Editing a minibinder against a halobacterial nucleic acid-binding protein

The starting design is a 63-residue minibinder that lays its third strand alongside a strand of its target, a nucleic acid-binding protein from Halobacteria, and rests its helix on the adjoining sheet.

Target sequence: MSDAHREFLDAVEFSDPRYLCCPAGHGSLPPRSVCPVCGATDLTERPLSREGEIVTYTRTNVSMPAFAEDTPYVTAIADFGPVQLTGQIGGDDEGVTIGTTVTPDVARTETDGERVLVFRPV

Starting design: RRRFEIAAIGYMEDGEPRYNATIYRKDGDDYTPVAYLDITAKSEKSFLEMAERQLDYFEQNYN

Modelled complex:
């Protein structure tokens, strides 16, 4: 886990996640040293929107014998304005669809206890 | 070179693009299905983005 990724998850846990914004208003997350749209290096932190909107999701069923205990899970791409993020849906995922409003949160994986970005439907 | 590949069939349901996809583990010319995905995306481009993220996830988390 990179330092930037760890810092982002810390910020999510403290309800203050941020992204980098260039002078032209382009956002980048994960953080980058240059704007991926226009190449500006003069980047400033901005607060991430408190809510995002799902634009793509998948329900995934793993069937490999070595991992037969895996249950279905939902992964989503959520739009937070200047940036999009990927995370798994945490909690009740039955009502998830395109346009569902979500908030970012941090959960721990069951396999190794690592922190991961999740989305909670509102 | 990835060890996993994805194949999908797209269709429309309730006005939204849907994709039934299977991820396969590739061993030479042998393909073993390892996951089934029901993907809902706004467009084919968004589907391809999700497919890439799922393949990356499998490369990082499974053998």
């Amino acid at each position: 886990m990179s330092d930037a990724h760890r810092e982002f998850l810390d910020a999510v846990e403290f309800s203050d996640p941020r992204y980098l914004c260039c002078p032209a208003g382009h956002g980048s997350l994960p953080p980058r040293s240059v704007c991926p749209v226009c190449g500006a290096t003069d980047l400033t932190e901005r607060p991430l929107s408190r809510e995002g909107e799902i634009v793509t999701y998948t329900r995934t069923n793993v069937s490999m014998p070595a991992f037969a205990e895996d249950t279905p899970y939902v992964t989503a791409i959520a739009d937070f304005g200047p940036v999009q993020l990927t995370g798994q849906i945490g909690g009740d995922d039955e009502g998830v669809t395109i346009g569902t409003t979500v908030t970012p949160d941090v959960a721990r994986t069951e396999t190794d206890g690592e922190r991961v970005l999740v989305f909670r439907p509102v | 070179r990835r060890r996993f590949e994805i194949a999908a069939i797209g269709y429309m349901e309730d006005g939204e693009p849907r994709y039934n996809a299977t991820i396969y583990r590739k061993d030479g010319d042998d393909y073993t299905p390892v996951a089934y995905l029901d993907i809902t995306a706004k467009s084919e481009k968004s589907f391809l983005e999700m497919a890439e993220r799922q393949l990356d996830y499998f490369e990082q988390n499974y053998n």

Binder residues V34, Y36, D38 and T40 pair backbone to backbone with target S63, N61, R59 and Y57, while binder M50 and R53 reach across from the helix. All structures and outcomes here are computed, not measured, and real binding may differ. Each variant is made from the best design so far, the incumbent, and every edited residue belongs to the binder.

1. Q: I39, in the pairing strand, rests against target T58. Is I39Q expected to keep, gain or lose binding?
A: It is likely to lose a great deal. No reliable bound structure emerges, probably because a polar amide suits this packing site poorly.

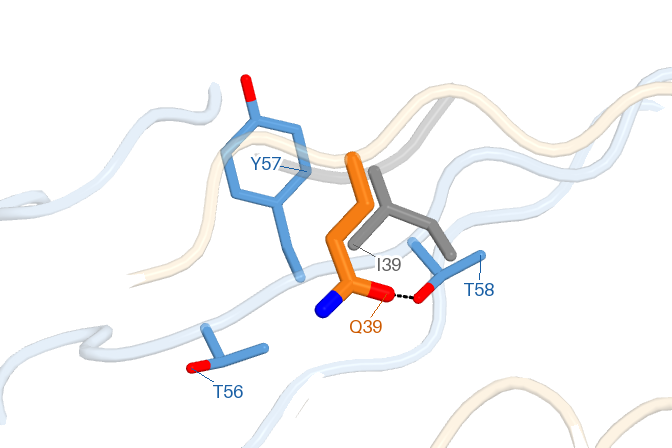
I39Q near target T56, Y57 and T58, with the old side chain gray, the new one orange and target residues blue. Only one of the repeated predictions is pictured each time, with dashes for its possible hydrogen bonds; the text counts only contacts that most of the models share.

2. Q: A35 sits against target V62, and I39 against target T58. If A35R/I39P were made, would it lose grip?
A: Yes, its predicted grip loosens sharply, leaving its placement uncertain. Arginine may crowd alanine's small space, and proline may distort the strand; either could be responsible.

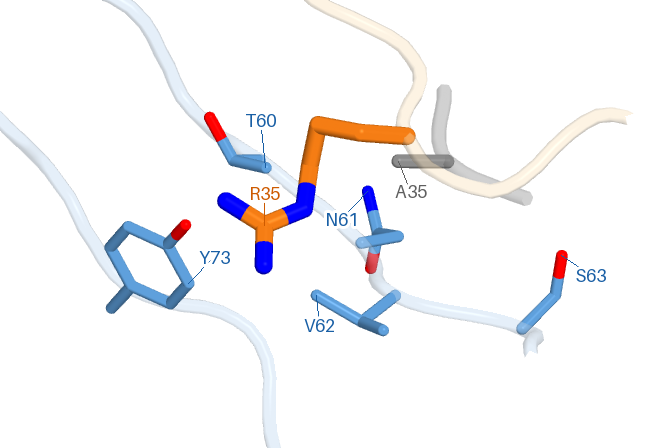
A35R, laid onto the earlier design's pose, near target T60, V62, S63 and Y73.

3. Q: S46, in the helix, only grazes target T56. Is S46A likely to hurt the interaction?
A: No, it probably stays about the same. Alanine grazes the same residue, suggesting that the hydroxyl adds little in this design. The edit is not kept.

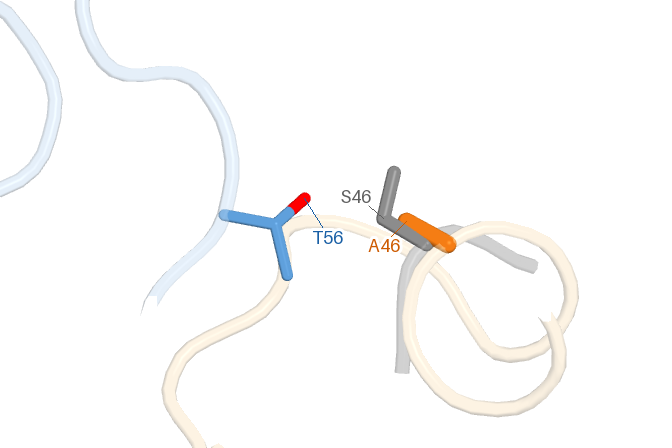
S46A beside target T56.

4. Q: Helix residue F58 lightly brushes target V62, M64 and Y73. Does F58Q compromise predicted binding?
A: Yes, it does. The binder can no longer be placed with confidence. The ring may support the binder's own core or shelter this hydrophobic patch, jobs that glutamine does poorly.

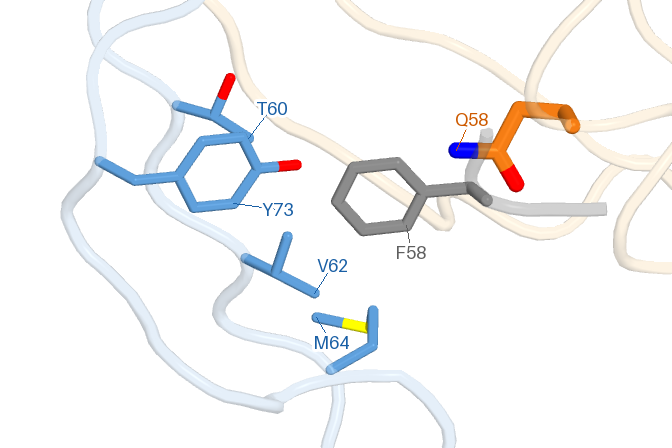
F58Q near target T60, V62, M64 and Y73.

5. Q: P17, in the second strand, has no lasting contact with the target. Is P17L predicted to bind more tightly or more loosely?
A: Far more tightly, and it becomes the incumbent. Leucine makes no lasting contact either, but hydrogen bonds appear from binder E16 to target T97 and from binder S46 to target T56. Replacing proline restores a backbone NH and may regularize the binder's sheet, an indirect benefit.

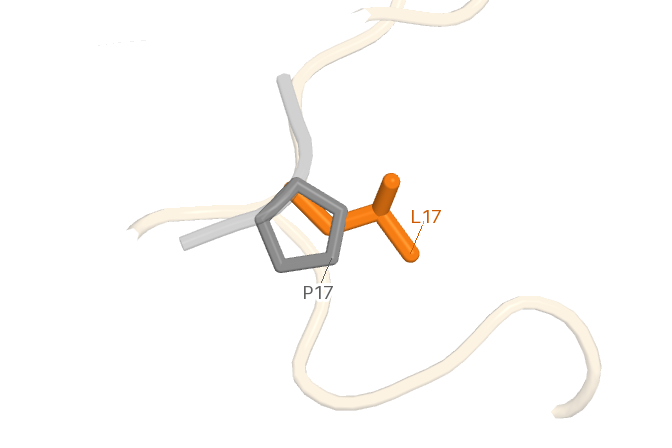
P17L, with no target residue close enough to draw.

6. Q: Y36 pairs with target N61 and leans on target S63. T40 lies against target Y57 and I98, with a hydrogen bond to the tyrosine beyond their backbone pairing. Is Y36I/T40K expected to keep, gain or lose binding?
A: It is likely to lose binding. Both backbone pairings survive, but position 36 leaves target S63, position 40 loses its extra hydrogen bond, and binder E16 loses its bond to target T97. Side chains apparently matter along this strand, though neither edit can be singled out.

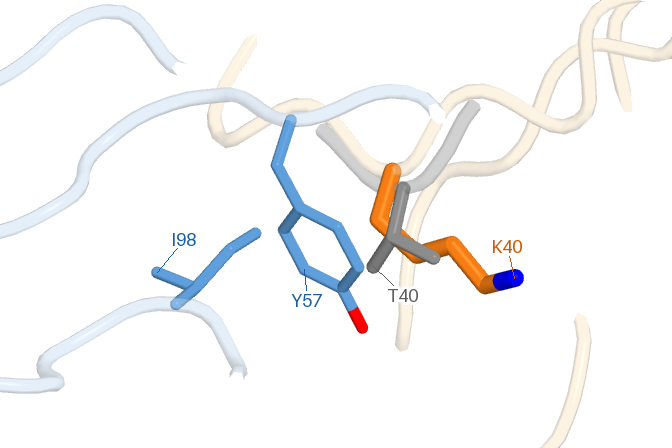
T40K beside target Y57 and I98.

7. Q: R25, in the second strand, has no regular target contact, while I39 meets target T58. Would R25Y/I39V lose grip?
A: No, its modelled grip is about the same, and the incumbent stays. Valine still meets target T58, binder V34 gains a backbone pairing with target M64, and binder F58 reaches target F67. Unlike glutamine, valine preserves the branched, nonpolar character that position 39 seems to need.

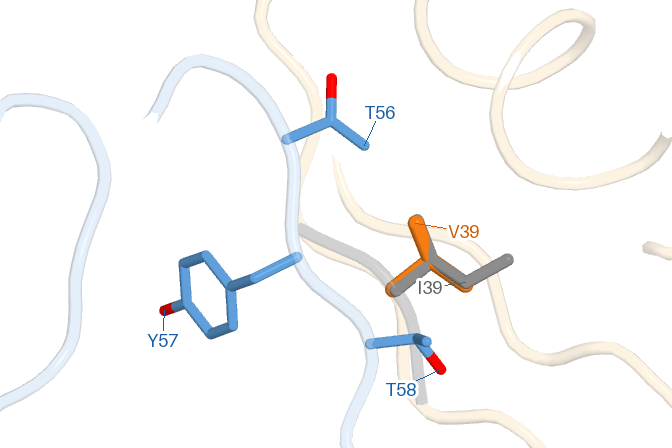
I39V near target T56, Y57 and T58.

8. Q: M50 extends from the helix to target T56, Y57, T58, A76 and I77. Is M50E likely to hurt the interaction?
A: Yes, it likely hurts badly. Glutamate hydrogen-bonds to target T58 and T75 but keeps only the packing on the former, and binder S46 loses its bond to target T56. The new bonds probably cannot repay the cost of burying a charge and giving up methionine's broad contact.

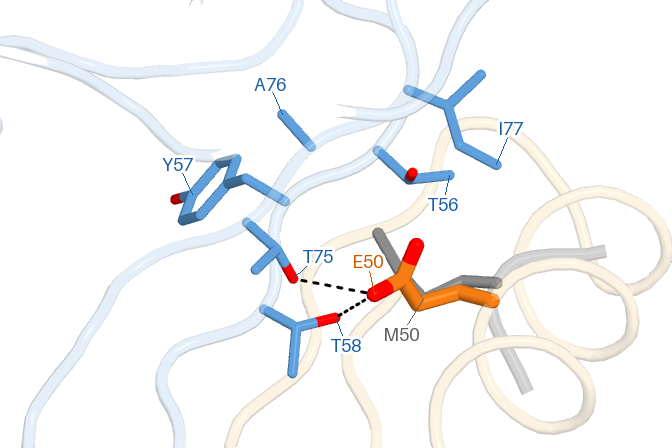
M50E among target T56, Y57, T58, T75, A76 and I77.

9. Q: E16, in the second strand, hydrogen-bonds to target T97. Does E16R compromise predicted binding?
A: No, it roughly matches the incumbent, which stays. Arginine trades the hydrogen bond for contact with target I98. Tolerance of a charge reversal suggests an exposed, undemanding position.

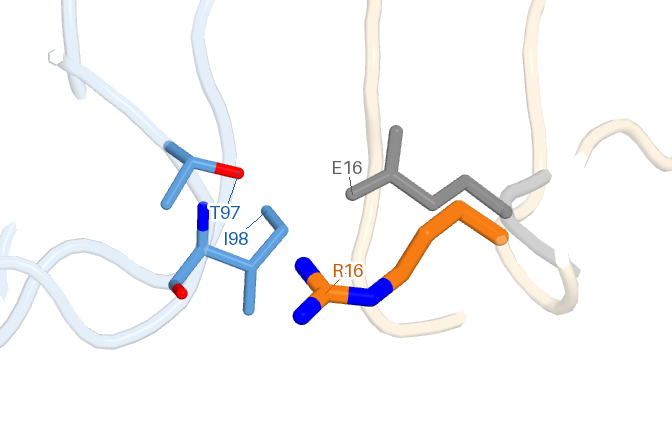
E16R near target T97 and I98.

10. Q: T40 hydrogen-bonds to target Y57 and touches target I98, while helix residue F47 skims target T56. Is T40I/F47I predicted to bind more tightly or more loosely?
A: More loosely. I40 keeps the pairing and packing but lacks threonine's extra hydrogen bond, and I47 makes no steady contact. Despite some new contacts elsewhere, binder K42 lets go of target V55, and binder E16 of target T97. The missing hydroxyl or altered packing beneath the helix could be the cause.

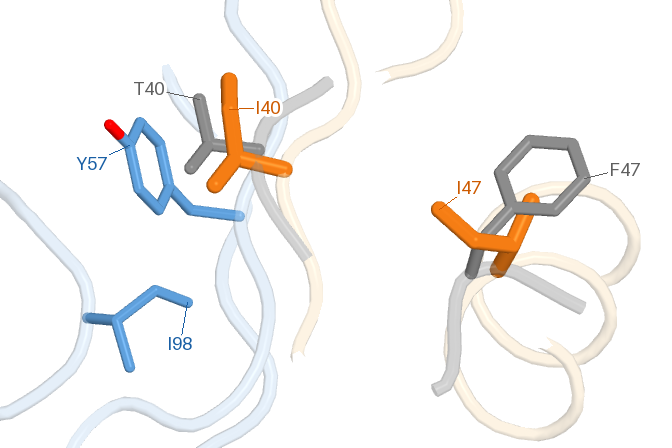
T40I/F47I with target Y57 and I98.

11. Q: A35 points its methyl group at target V62. Is A35S expected to keep, gain or lose binding?
A: It is likely to lose heavily. Serine hydrogen-bonds to target S63 instead of packing, and its neighbours pay: binder P33 loses its bond to target S63, and binder V34 loses both its pairing there and its packing on target M64. One added hydroxyl seems enough to disturb this end of the strand.

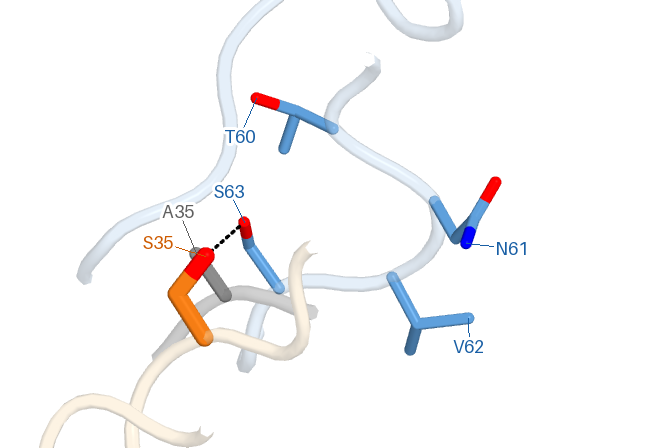
A35S near target T60, N61, V62 and S63.

12. Q: Loop residue K42 pairs with and rests on target V55, while helix residue E49 just reaches target I77 and Q84. Would K42R/E49L lose grip?
A: No, its grip is predicted to tighten, and both edits carry forward. R42 keeps lysine's contacts and adds a salt bridge to target E53 and packing on target I98. L49 settles against target I77 and Q84, and binder R53 gains a bond to the latter's backbone. Arginine's reach and leucine's nonpolar surface may both help.

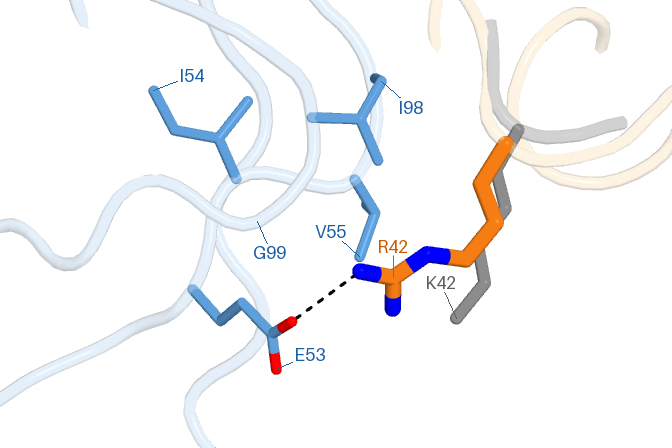
K42R near target E53, V55 and I98.

13. Q: V34 pairs with target S63 and touches target M64, while M50 covers the patch around target T58 and I77. Is V34P/M50F likely to hurt the interaction?
A: Yes, it likely does. Proline, which has no backbone NH, loses the pairing and only brushes target M64. Phenylalanine still meets target T56, T58 and I77, exchanging target Y57 and A76 for T75. A frayed strand is a plausible cause, but the rigid ring may contribute.

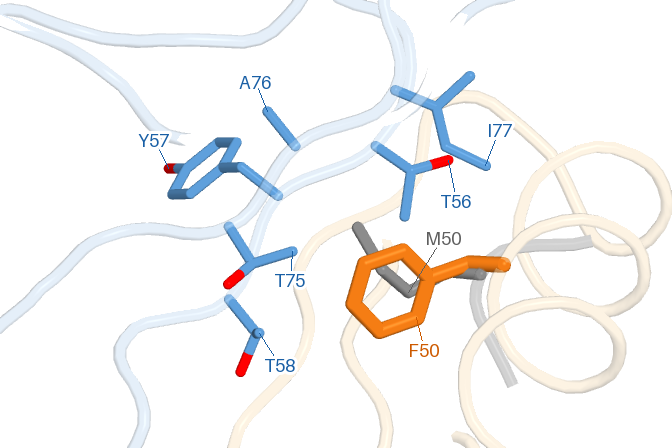
M50F among target T56, T58, T75 and I77.

14. Q: A41, ending the pairing strand, grazes target V55, T56 and I98, and M50 spans the sheet from target T56 to I77. Does A41P/M50Y compromise predicted binding?
A: Yes, severely. With no dependable bound structure, there are no contacts to explain it. Proline may strain the strand's end, and tyrosine may be too bulky or polar for methionine's site.

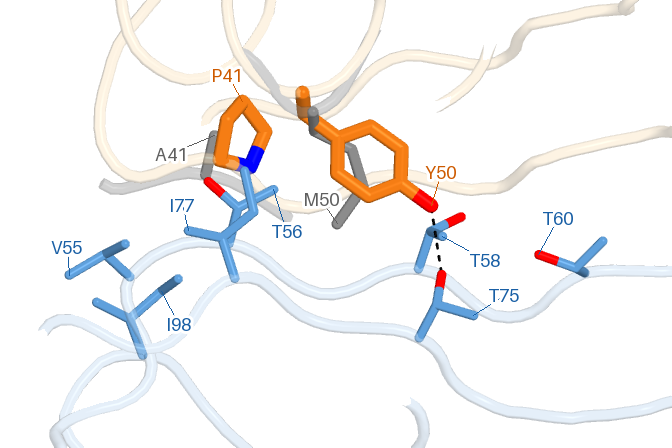
A41P/M50Y near target V55, T56, T58, T75, I77 and I98.

15. Q: Y11, in the first strand, has no steady target contact, while S46 now hydrogen-bonds to target V55 and T56. Is Y11W/S46A predicted to bind more tightly or more loosely?
A: More tightly, making it the incumbent. A46 packs against both target residues, while W11 still makes no steady contact. Binder T40 gains a backbone bond to target T56, and binder E16 shifts from target T97 to I98. Since S46A alone is neutral in the starting design, the gain may depend on tryptophan or on the edits adopted in between.

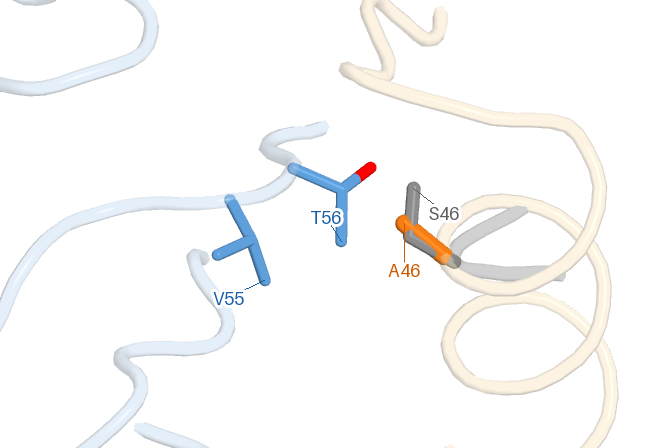
S46A beside target V55 and T56.

16. Q: D38 pairs with target R59, and helix residue R53 hydrogen-bonds to target T86 and the backbone of target Q84. Is D38N/R53F expected to keep, gain or lose binding?
A: It is likely to lose binding. N38 keeps the pairing and adds a backbone bond to target T58. F53 lies against target T75 and T86 without arginine's hydrogen bonds, and binder L49 loses its packing. These losses point toward R53F, though it is not tested alone.

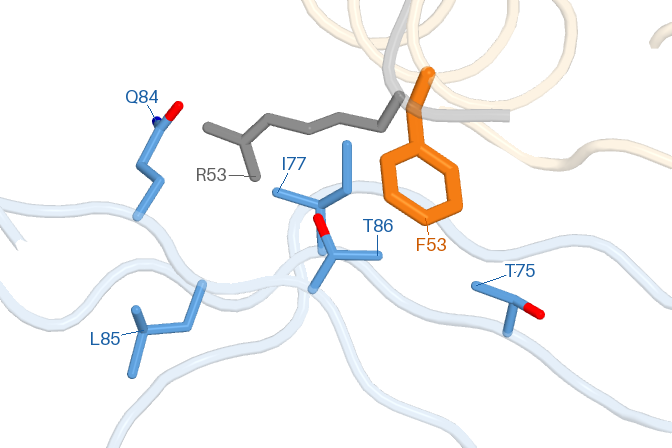
R53F near target T75, I77, Q84 and T86.

17. Q: E16 now rests on target I98, and D38 pairs with target R59. Would E16K/D38E lose grip?
A: No, its predicted grip stays about the same, and neither edit is kept. K16 only skims target T97 and I98, and binder L37 and Y62 each shed a contact. E38 preserves the pairing, presumably because it runs through the backbone.

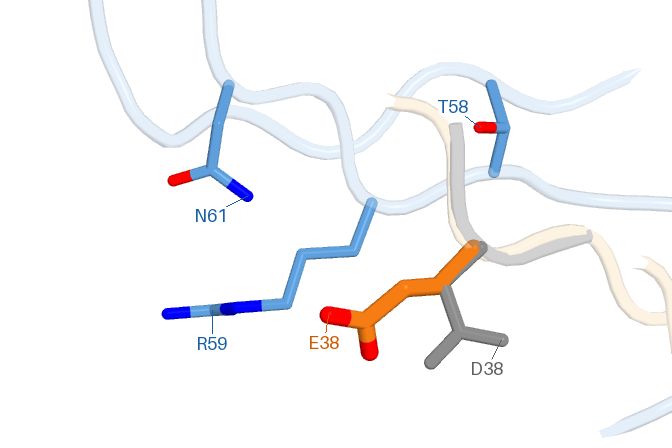
D38E near target T58, R59 and N61.

18. Q: A41 lightly touches target V55, T56 and I98, while R53 bonds to target Q84 and T86. Is A41T/R53K likely to hurt the interaction?
A: Yes, it likely hurts greatly. T41 gains a hydrogen bond and packing with target T56, but K53 merely rests on target T86, and binder A35, L37 and T40 lose contacts. Lysine may lack arginine's bonding geometry, or the larger residue at 41 may displace the strand.

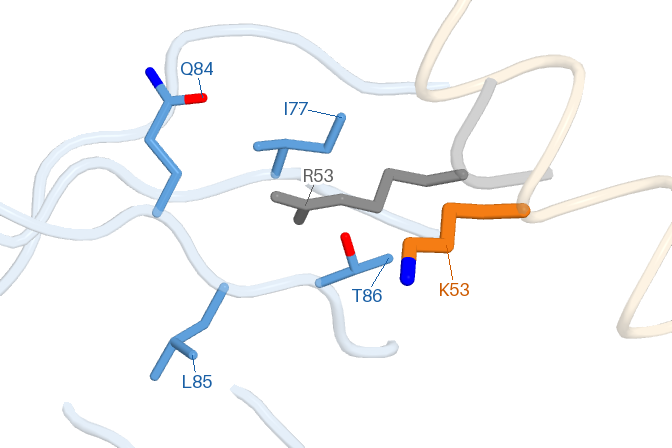
R53K near target I77, Q84, L85 and T86.

The best design is variant 15, which carries Y11W/P17L/K42R/S46A/E49L. It is predicted to bind far better than the start, with a confidently modelled interface.

Final design: RRRFEIAAIGWMEDGELRYNATIYRKDGDDYTPVAYLDITARSEKAFLLMAERQLDYFEQNYN

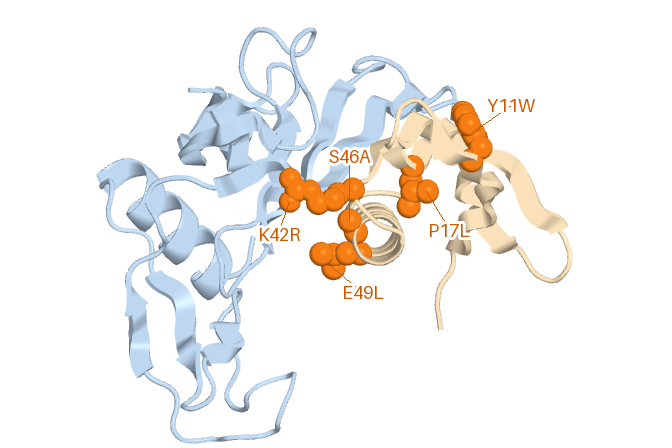
The final complex, with the target pale blue, the binder pale orange and side chains that differ from the start as orange spheres.

The predictions favor a binder whose residues 34 to 42 pair along target V55 to S63, with alanine at binder position 35, isoleucine or valine at 39, and probably threonine at 40. In the binder's helix they favor methionine at 50 and phenylalanine at 58, and in its second strand leucine over proline at 17. Paired edits suggest, less firmly, arginine at 42 for target E53, leucine at 49 for target I77, arginine at 53 for target Q84 and T86, and alanine at 46 together with tryptophan at 11. Binder position 16 accepts either charge. The predictions argue against new prolines in the pairing strand and against polar replacements at binder positions 35, 39, 50 and 58, even where these offer a new hydrogen bond.